Target, the chemotaxis protein CheW from Rhodobacterales: MKLESLKQEAQITLVTMALGSQTLAIPASALREILDPLPVTRVPGAAPFVRHVVNVRGSVVPLANLKIALGITEDSVDERSRILVLELPLDGEPALVAIKADAVYEVATIETAGIERLPETASIWPPDFLIGLYKGPTGFVLLPDLPAIFSAQTAQVATA

Starting design, a 69-residue minibinder: HRKRRFRRRHSKFLLLFFDFIPKKYKNKKPRIKYINDDGEEVEKDIDELDFENMTWNQVEAILKALEAQ

Backbone model:
Amino acid sequence: MKLESLKQEAQITLVTMALGSQTLAIPASALREILDPLPVTRVPGAAPFVRHVVNVRGSVVPLANLKIALGITEDSVDERSRILVLELPLDGEPALVAIKADAVYEVATIETAGIERLPETASIWPPDFLIGLYKGPTGFVLLPDLPAIFSAQTAQVATA
Amino acid sequence: HRKRRFRRRHSKFLLLFFDFIPKKYKNKKPRIKYINDDGEEVEKDIDELDFENMTWNQVEAILKALEAQ
């Protein structure tokens, strides 16, 4: 979802989460479940971004490491970690994926007018990976473009 | 004969993922033994597997067998 499309609505409901020292937000409409950490099964030969799968009520759901895509190297204590099961539009169709958050904070409804785009020269992330950011109560909250991130990672399969 | 008792919805992203896995196995495609829906042991190349129609237990067993190789 691009910032222009997001701003067609006056408000958006987001779920905020920790990823290393970063605070990220995702649309609540994409979130299907929040789970405690589950046993994972490794996919041999898979790229680091999606190296595991999890069992979500019998469905095989890929577990992505969003830190890989965003260049986040910080680890945190797992006691607050959660698995977020998301439904994203991937390749024009809905798909279930999962990500691990170091913590899940809150659900917040914000004015979309407060979401800003960073200039390419100000962002360390690829410009296609960031919808924008907004000022939250404890600092800036980054709004990643999850479909764009997942699509970019599938175009770059295991290293040649 | 295999009767589809219920429809499993696996992520389409997972299917794309397995289509591109062979880079690790570029010299030799693994052959994988697993128990199909009829309870029979079958053996297939990794790129012949129909992950979309497998149960979690079948997928897990296959992935663990690949790891052991």

The site on CheW was a largely hydrophobic surface built from strands (Val53, Val60, Pro62, Leu90, Val97), loop residues (Thr41 to Ala46, Val50) and a helical stretch (Phe150, Thr154), with the acidic Asp91 and Glu93 alongside. The binder's first helix covered it with Phe13, Leu14, Phe17, Phe18, Phe20 and Ile21, and its second helix added Trp56, Val59, Leu63 and Leu66.

Nothing was measured: the structures were predicted, and the outcomes reflect how a model scored each variant's interface.

## Round 1: Leu14 and Glu67

L14F+E67K scored below the starting design and was dropped. Binder Leu14 had rested on target Val60 and Pro62, and binder Glu67 had formed a salt bridge with target Arg42. The variant could not be placed reliably. Crowding by the larger ring and repulsion between lysine and arginine were both plausible causes.

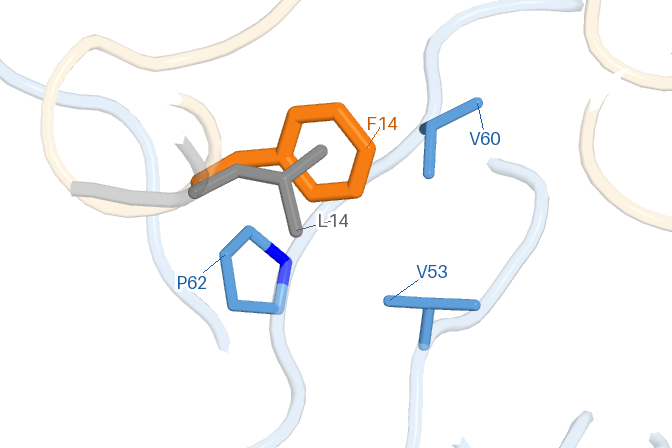
L14F near target Val53, Val60 and Pro62, with the old side chain in gray, the new one in orange and target residues in blue. The close-ups each come from a single predicted structure, whose polar contacts are dashed; some don't hold up in repeat predictions, and the text doesn't count them.

## Round 2: Lys23

K23E also scored below the starting design, which stayed the running best. Lys23, in the binder's first helix, had only grazed target Ala158, and the glutamate variant's position was uncertain. So faint a contact did not explain the loss.

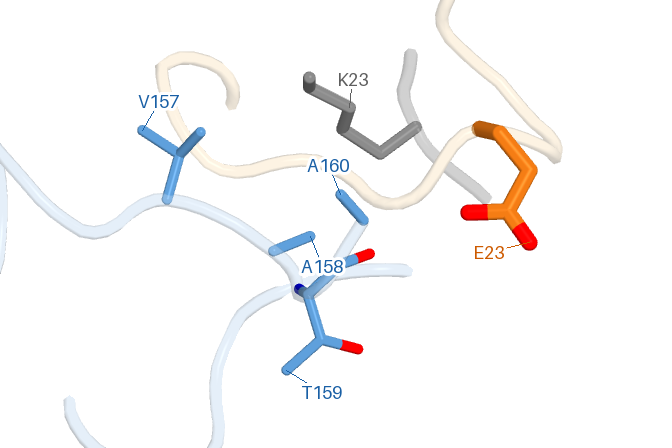
K23E, laid onto the earlier design's pose, near target Val157, Ala158, Thr159 and Ala160.

## Round 3: Phe20

F20S scored above the starting design and became the running best. The binder's phenylalanine had lain against target Val157, whereas serine just brushed that residue, Gly45 and Ala46. Elsewhere, target Glu93 gained a salt bridge from binder Arg8 and a backbone hydrogen bond from binder Lys12, while binder Phe18 left target Val43. A small polar side chain may have fitted better beside the target loop.

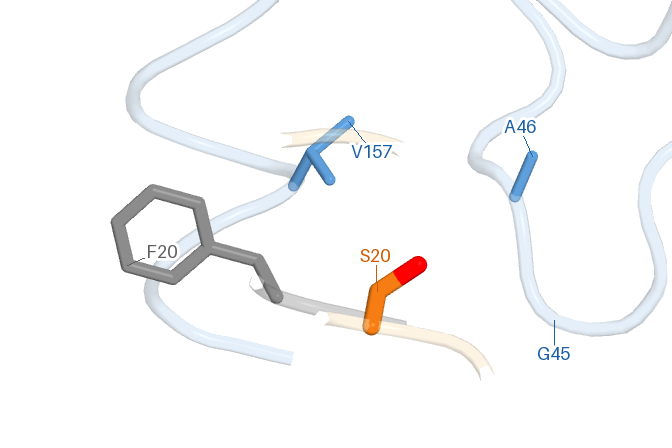
F20S beside target Gly45, Ala46 and Val157.

## Round 4: Leu14 and Lys64

With L14V+K64M, the design scored below the running best. Binder Val14 still reached target Pro62 but no longer Val60. In the second helix, binder Lys64 had hardly met target Thr41, and methionine found no lasting partner. The shortened side chain at position 14 seemed the likelier cause, though it was not tried alone.

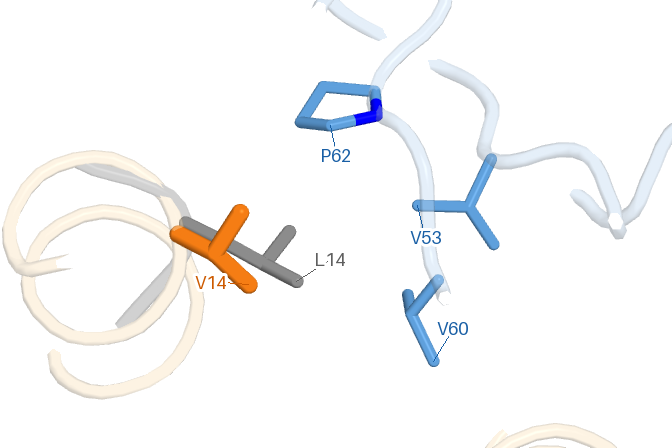
L14V with target Val53, Val60 and Pro62.

## Round 5: Leu16 and Phe17

L16R+F17Y scored above the running best, and both substitutions were carried forward. Binder Leu16 had only skimmed target Asp91. Arginine, longer and positively charged, made a salt bridge to it and hydrogen bonds to target Thr154, including its backbone. Binder Tyr17 kept phenylalanine's contact with target Val50, hydrogen-bonded to that residue's backbone, and reached target Val43, Ala46, Val53 and Pro62. Either change could have supplied the gain.

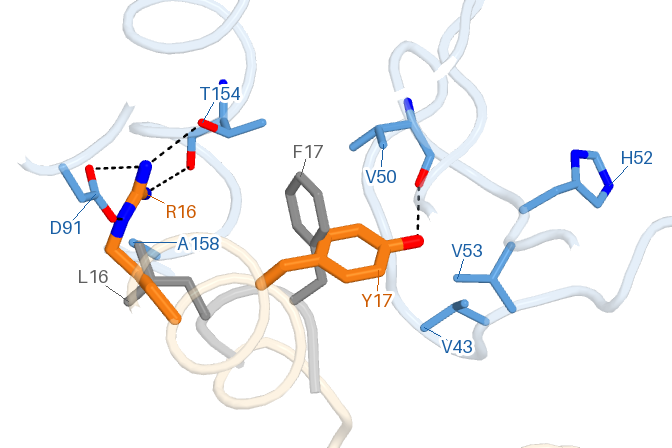
L16R+F17Y among target Val43, Val50, Val53, Asp91 and Thr154.

## Round 6: Tyr17

Y17G scored far below the running best. Glycine removed the ring that had spanned the target's hydrophobic surface from Val43 to Pro62, along with its hydrogen bond, and no dependable binding arrangement emerged. The lost packing probably mattered, and glycine's flexibility may also have weakened the binder's first helix.

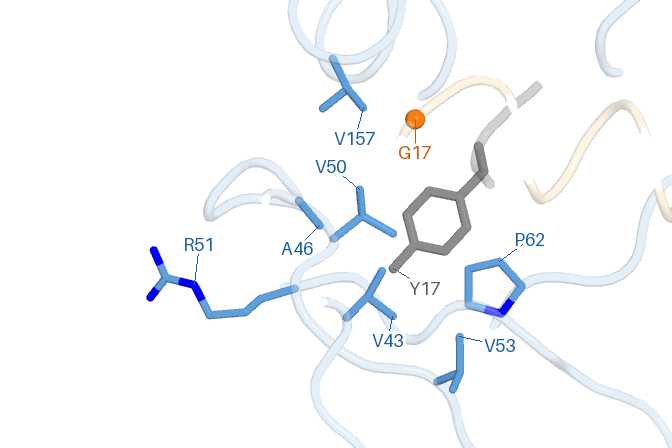
Y17G, laid onto the earlier design's pose, near target Val43, Ala46, Val50, Val53 and Pro62.

## Round 7: Tyr17

Y17I scored above the running best and replaced it. Isoleucine touched only target Val50 and Pro62 and gave up tyrosine's hydrogen bond. However, binder Phe13 regained target Pro62 and Phe150, both lost in round 5, and binder Phe18 returned to target Val43. A compact hydrophobic side chain apparently filled this position while letting its neighbours settle. The design now carried L16R+F17I+F20S relative to the start.

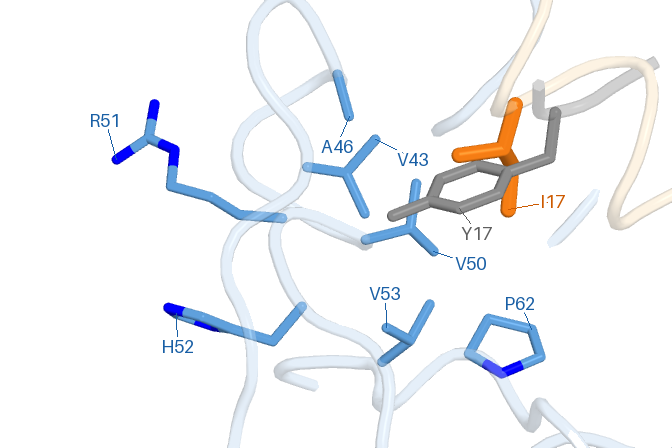
Y17I among target Val43, Ala46, Val50, Val53 and Pro62.

## Round 8: Phe13, Leu14 and Leu63

The combination F13P+L14Y+L63F scored far below the running best. Binder Phe13 had nestled among target Pro62, Leu90, Val97, Phe150 and Thr154. In the variant the binder shifted, putting its Pro13 on target Val60 and Val61 and its Tyr14 against target Leu90, Asp91, Ala95 and Val97. Binder Phe63 added target Pro44 and Val53 to leucine's contacts. Exchanging a well-packed ring for proline may have driven the shift, but the substitutions were not separated.

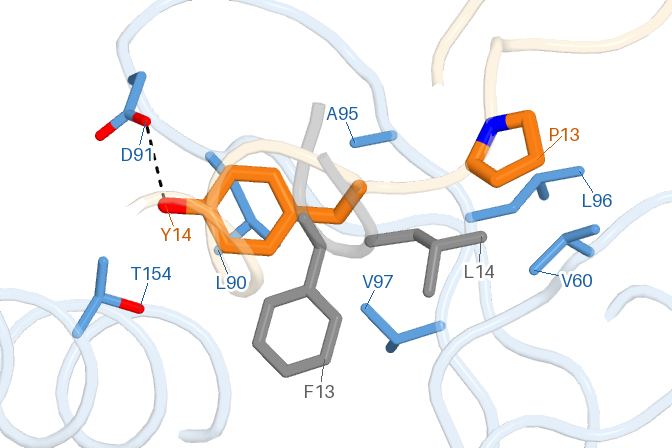
F13P+L14Y, with the old binder laid onto the new pose, near target Val60, Leu90, Asp91, Val97 and Thr154.

## Round 9: Val59

V59I scored level with the running best and was not kept. Val59, in the binder's second helix, had leaned on target Val60, which isoleucine touched only lightly. The extra carbon seemed to offer nothing here.

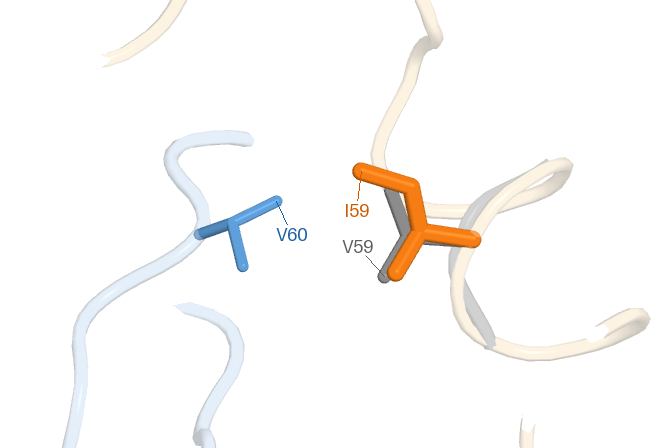
V59I next to target Val60.

## Round 10: Leu14

L14Q scored far below the running best. Glutamine stayed against target Pro62 but traded leucine's packing on target Val60 for a hydrogen bond to its backbone. Binder Phe18 also lost target Val43 and Val53. Burying an amide costs its interactions with water, and the new bond probably could not repay that on such a hydrophobic patch.

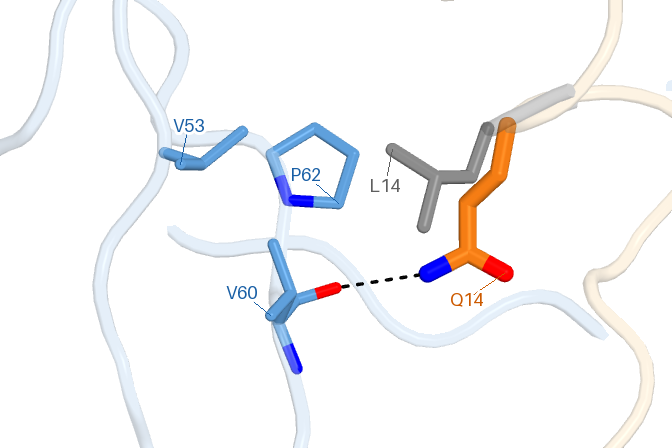
L14Q beside target Val53, Val60 and Pro62.

## Round 11: Arg8 and Lys12

After R8Y+K12R, the score was about the same, so the running best stood. In a binder loop, Arg8's salt bridge to target Glu93 gave way to tyrosine packing on target Ser59. Binder Arg12 kept lysine's contacts with Glu93 and added a salt bridge, so the changes may have cancelled.

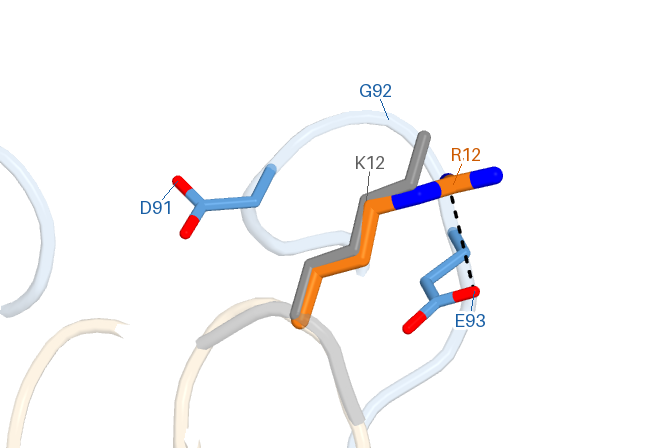
K12R near target Asp91, Gly92 and Glu93.

## Round 12: Ile21

I21P scored far below the running best. Binder Ile21 had sat against target Val43, and the proline variant had no trustworthy placement. Proline lacks the backbone amide hydrogen used in helical bonding, so it probably distorted the first helix besides removing isoleucine's packing.

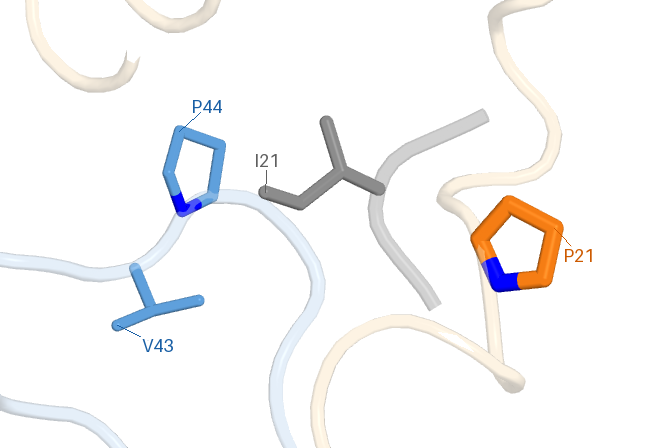
I21P with target Val43 and Pro44.

## Round 13: Ile17, Ser20 and Trp56

I17Y+S20L+W56H likewise scored far below the running best. Binder Tyr17 recovered its broad contacts, while Leu20 exchanged serine's hydrogen bonds to the backbone of target Gly45 and Ala46 for packing on target Val157. Binder Trp56 had covered target Val53, Val54, Asn55 and Val60, but the smaller histidine reached only Ser59 and Val60. Each could have contributed, since rounds 3 and 7 had already favored serine and isoleucine over bulkier residues.

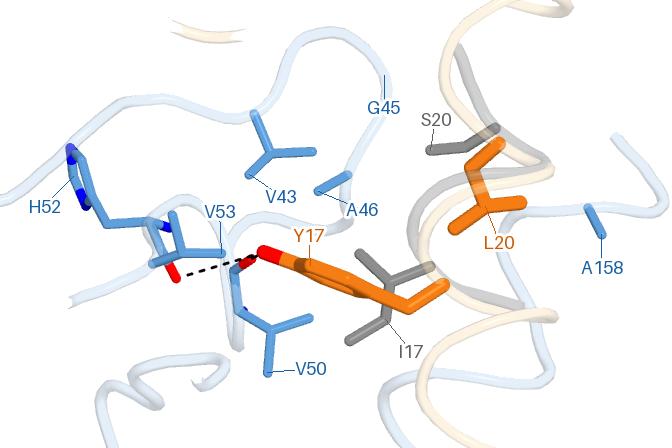
I17Y+S20L among target Val43, Gly45, Ala46, Val50, His52 and Val53.

## Round 14: Phe18 and Tyr25

The pair F18Q+Y25I scored below the running best. In the binder's first helix, Phe18 had contacted target Val43 and Val53, and Tyr25 had lain on target Pro44. Neither replacement held a consistent contact, and binder Ser20 lost its hydrogen bonds to the target backbone. A looser hold on this target loop was a likely explanation.

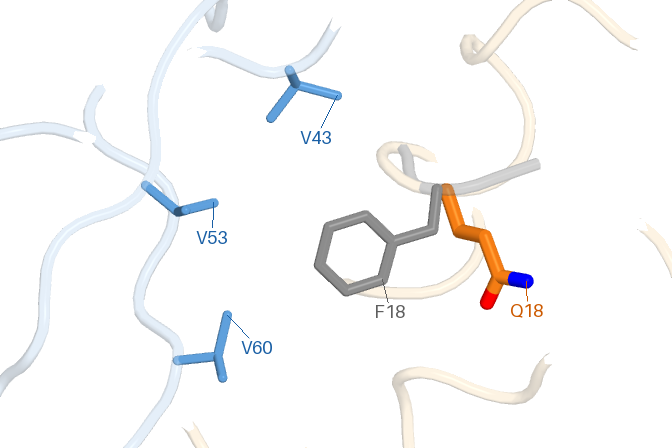
F18Q near target Val43, Val53 and Val60.

## Round 15: Arg8

R8P left the score essentially unchanged and was not adopted. Proline gave up the salt bridge to target Glu93 and made no stable contact of its own. This suggested that the bridge from this binder loop was dispensable.

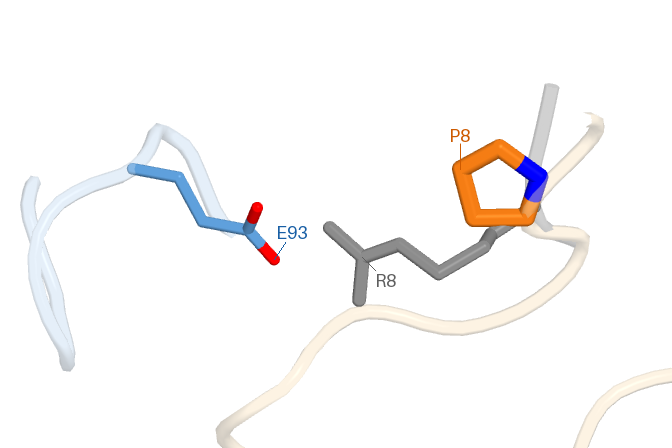
R8P beside target Glu93.

## Round 16: Phe18 and Lys24

F18Y+K24F scored on a par with the running best, which was retained. Binder Tyr18 lost phenylalanine's packing on target Val43 and Val53 and merely brushed target Val60. Binder Phe24 lay on target Pro44 and Gly45, as lysine had. New contacts elsewhere, including binder Ile17 on target Val43, may have compensated.

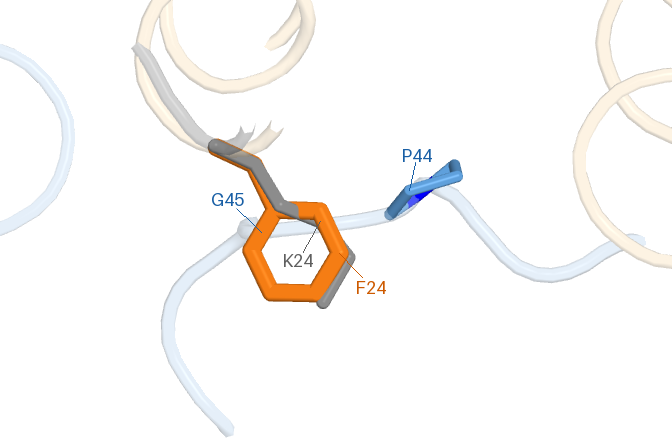
K24F with target Pro44 and Gly45.

## Round 17: His10, Ile46 and Glu52

H10L+I46V+E52A scored above the running best and was kept. All three positions lay in binder loops. Leu10 rested on target Val60, as histidine had, while binder positions 46 and 52 had no persistent target contact before or after. Binder Leu63 and Leu66 lost target Val43 and Pro44, respectively. Leucine may have suited the nonpolar valine better, but the contacts did not establish the source of the gain.

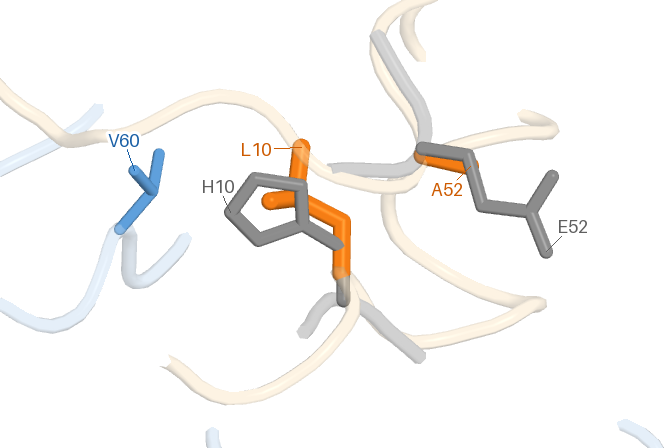
H10L+E52A, shown with target Val60.

## What CheW wants from a binder

The overall best came from round 17. It carried H10L+L16R+F17I+F20S+I46V+E52A, scored far above the starting design and had a confidently predicted interface.

Final sequence: HRKRRFRRRLSKFLLRIFDSIPKKYKNKKPRIKYINDDGEEVEKDVDELDFANMTWNQVEAILKALEAQ

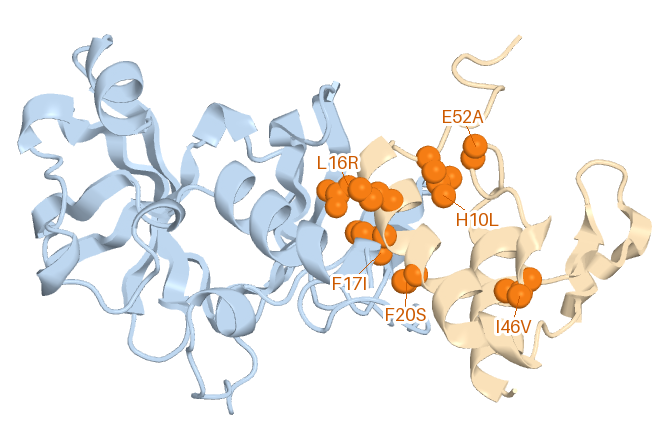
The final complex, with the target in pale blue, the binder in pale orange and side chains that differ from the start as orange spheres.

The predictions favored a hydrophobic face on the binder's first helix: aromatic Phe13 among target Leu90, Val97 and Phe150, Leu14 on target Val60 and Pro62, compact Ile17 on target Val50 and Pro62, and Phe18 and Ile21 on target Val43. Binder Leu10, Trp56 and Val59 completed the cover around target Val60. Single substitutions supported the choices at binder positions 14, 17 and 21, whereas Phe13 and Trp56 were changed only in combination.

Around that face, the predictions favored a small polar residue at binder position 20, facing the backbone of target Gly45 and Ala46. Binder Arg16 paired with target Asp91, although its benefit was never isolated. Binder position 8 tolerated change, and position 59 accepted isoleucine.

For predicted binding, the clearest things to avoid in the binder were glutamine at 14, glycine at 17 and proline at 21, with a smaller penalty for glutamate at 23. Every variant that replaced binder Leu14 scored below the design it came from.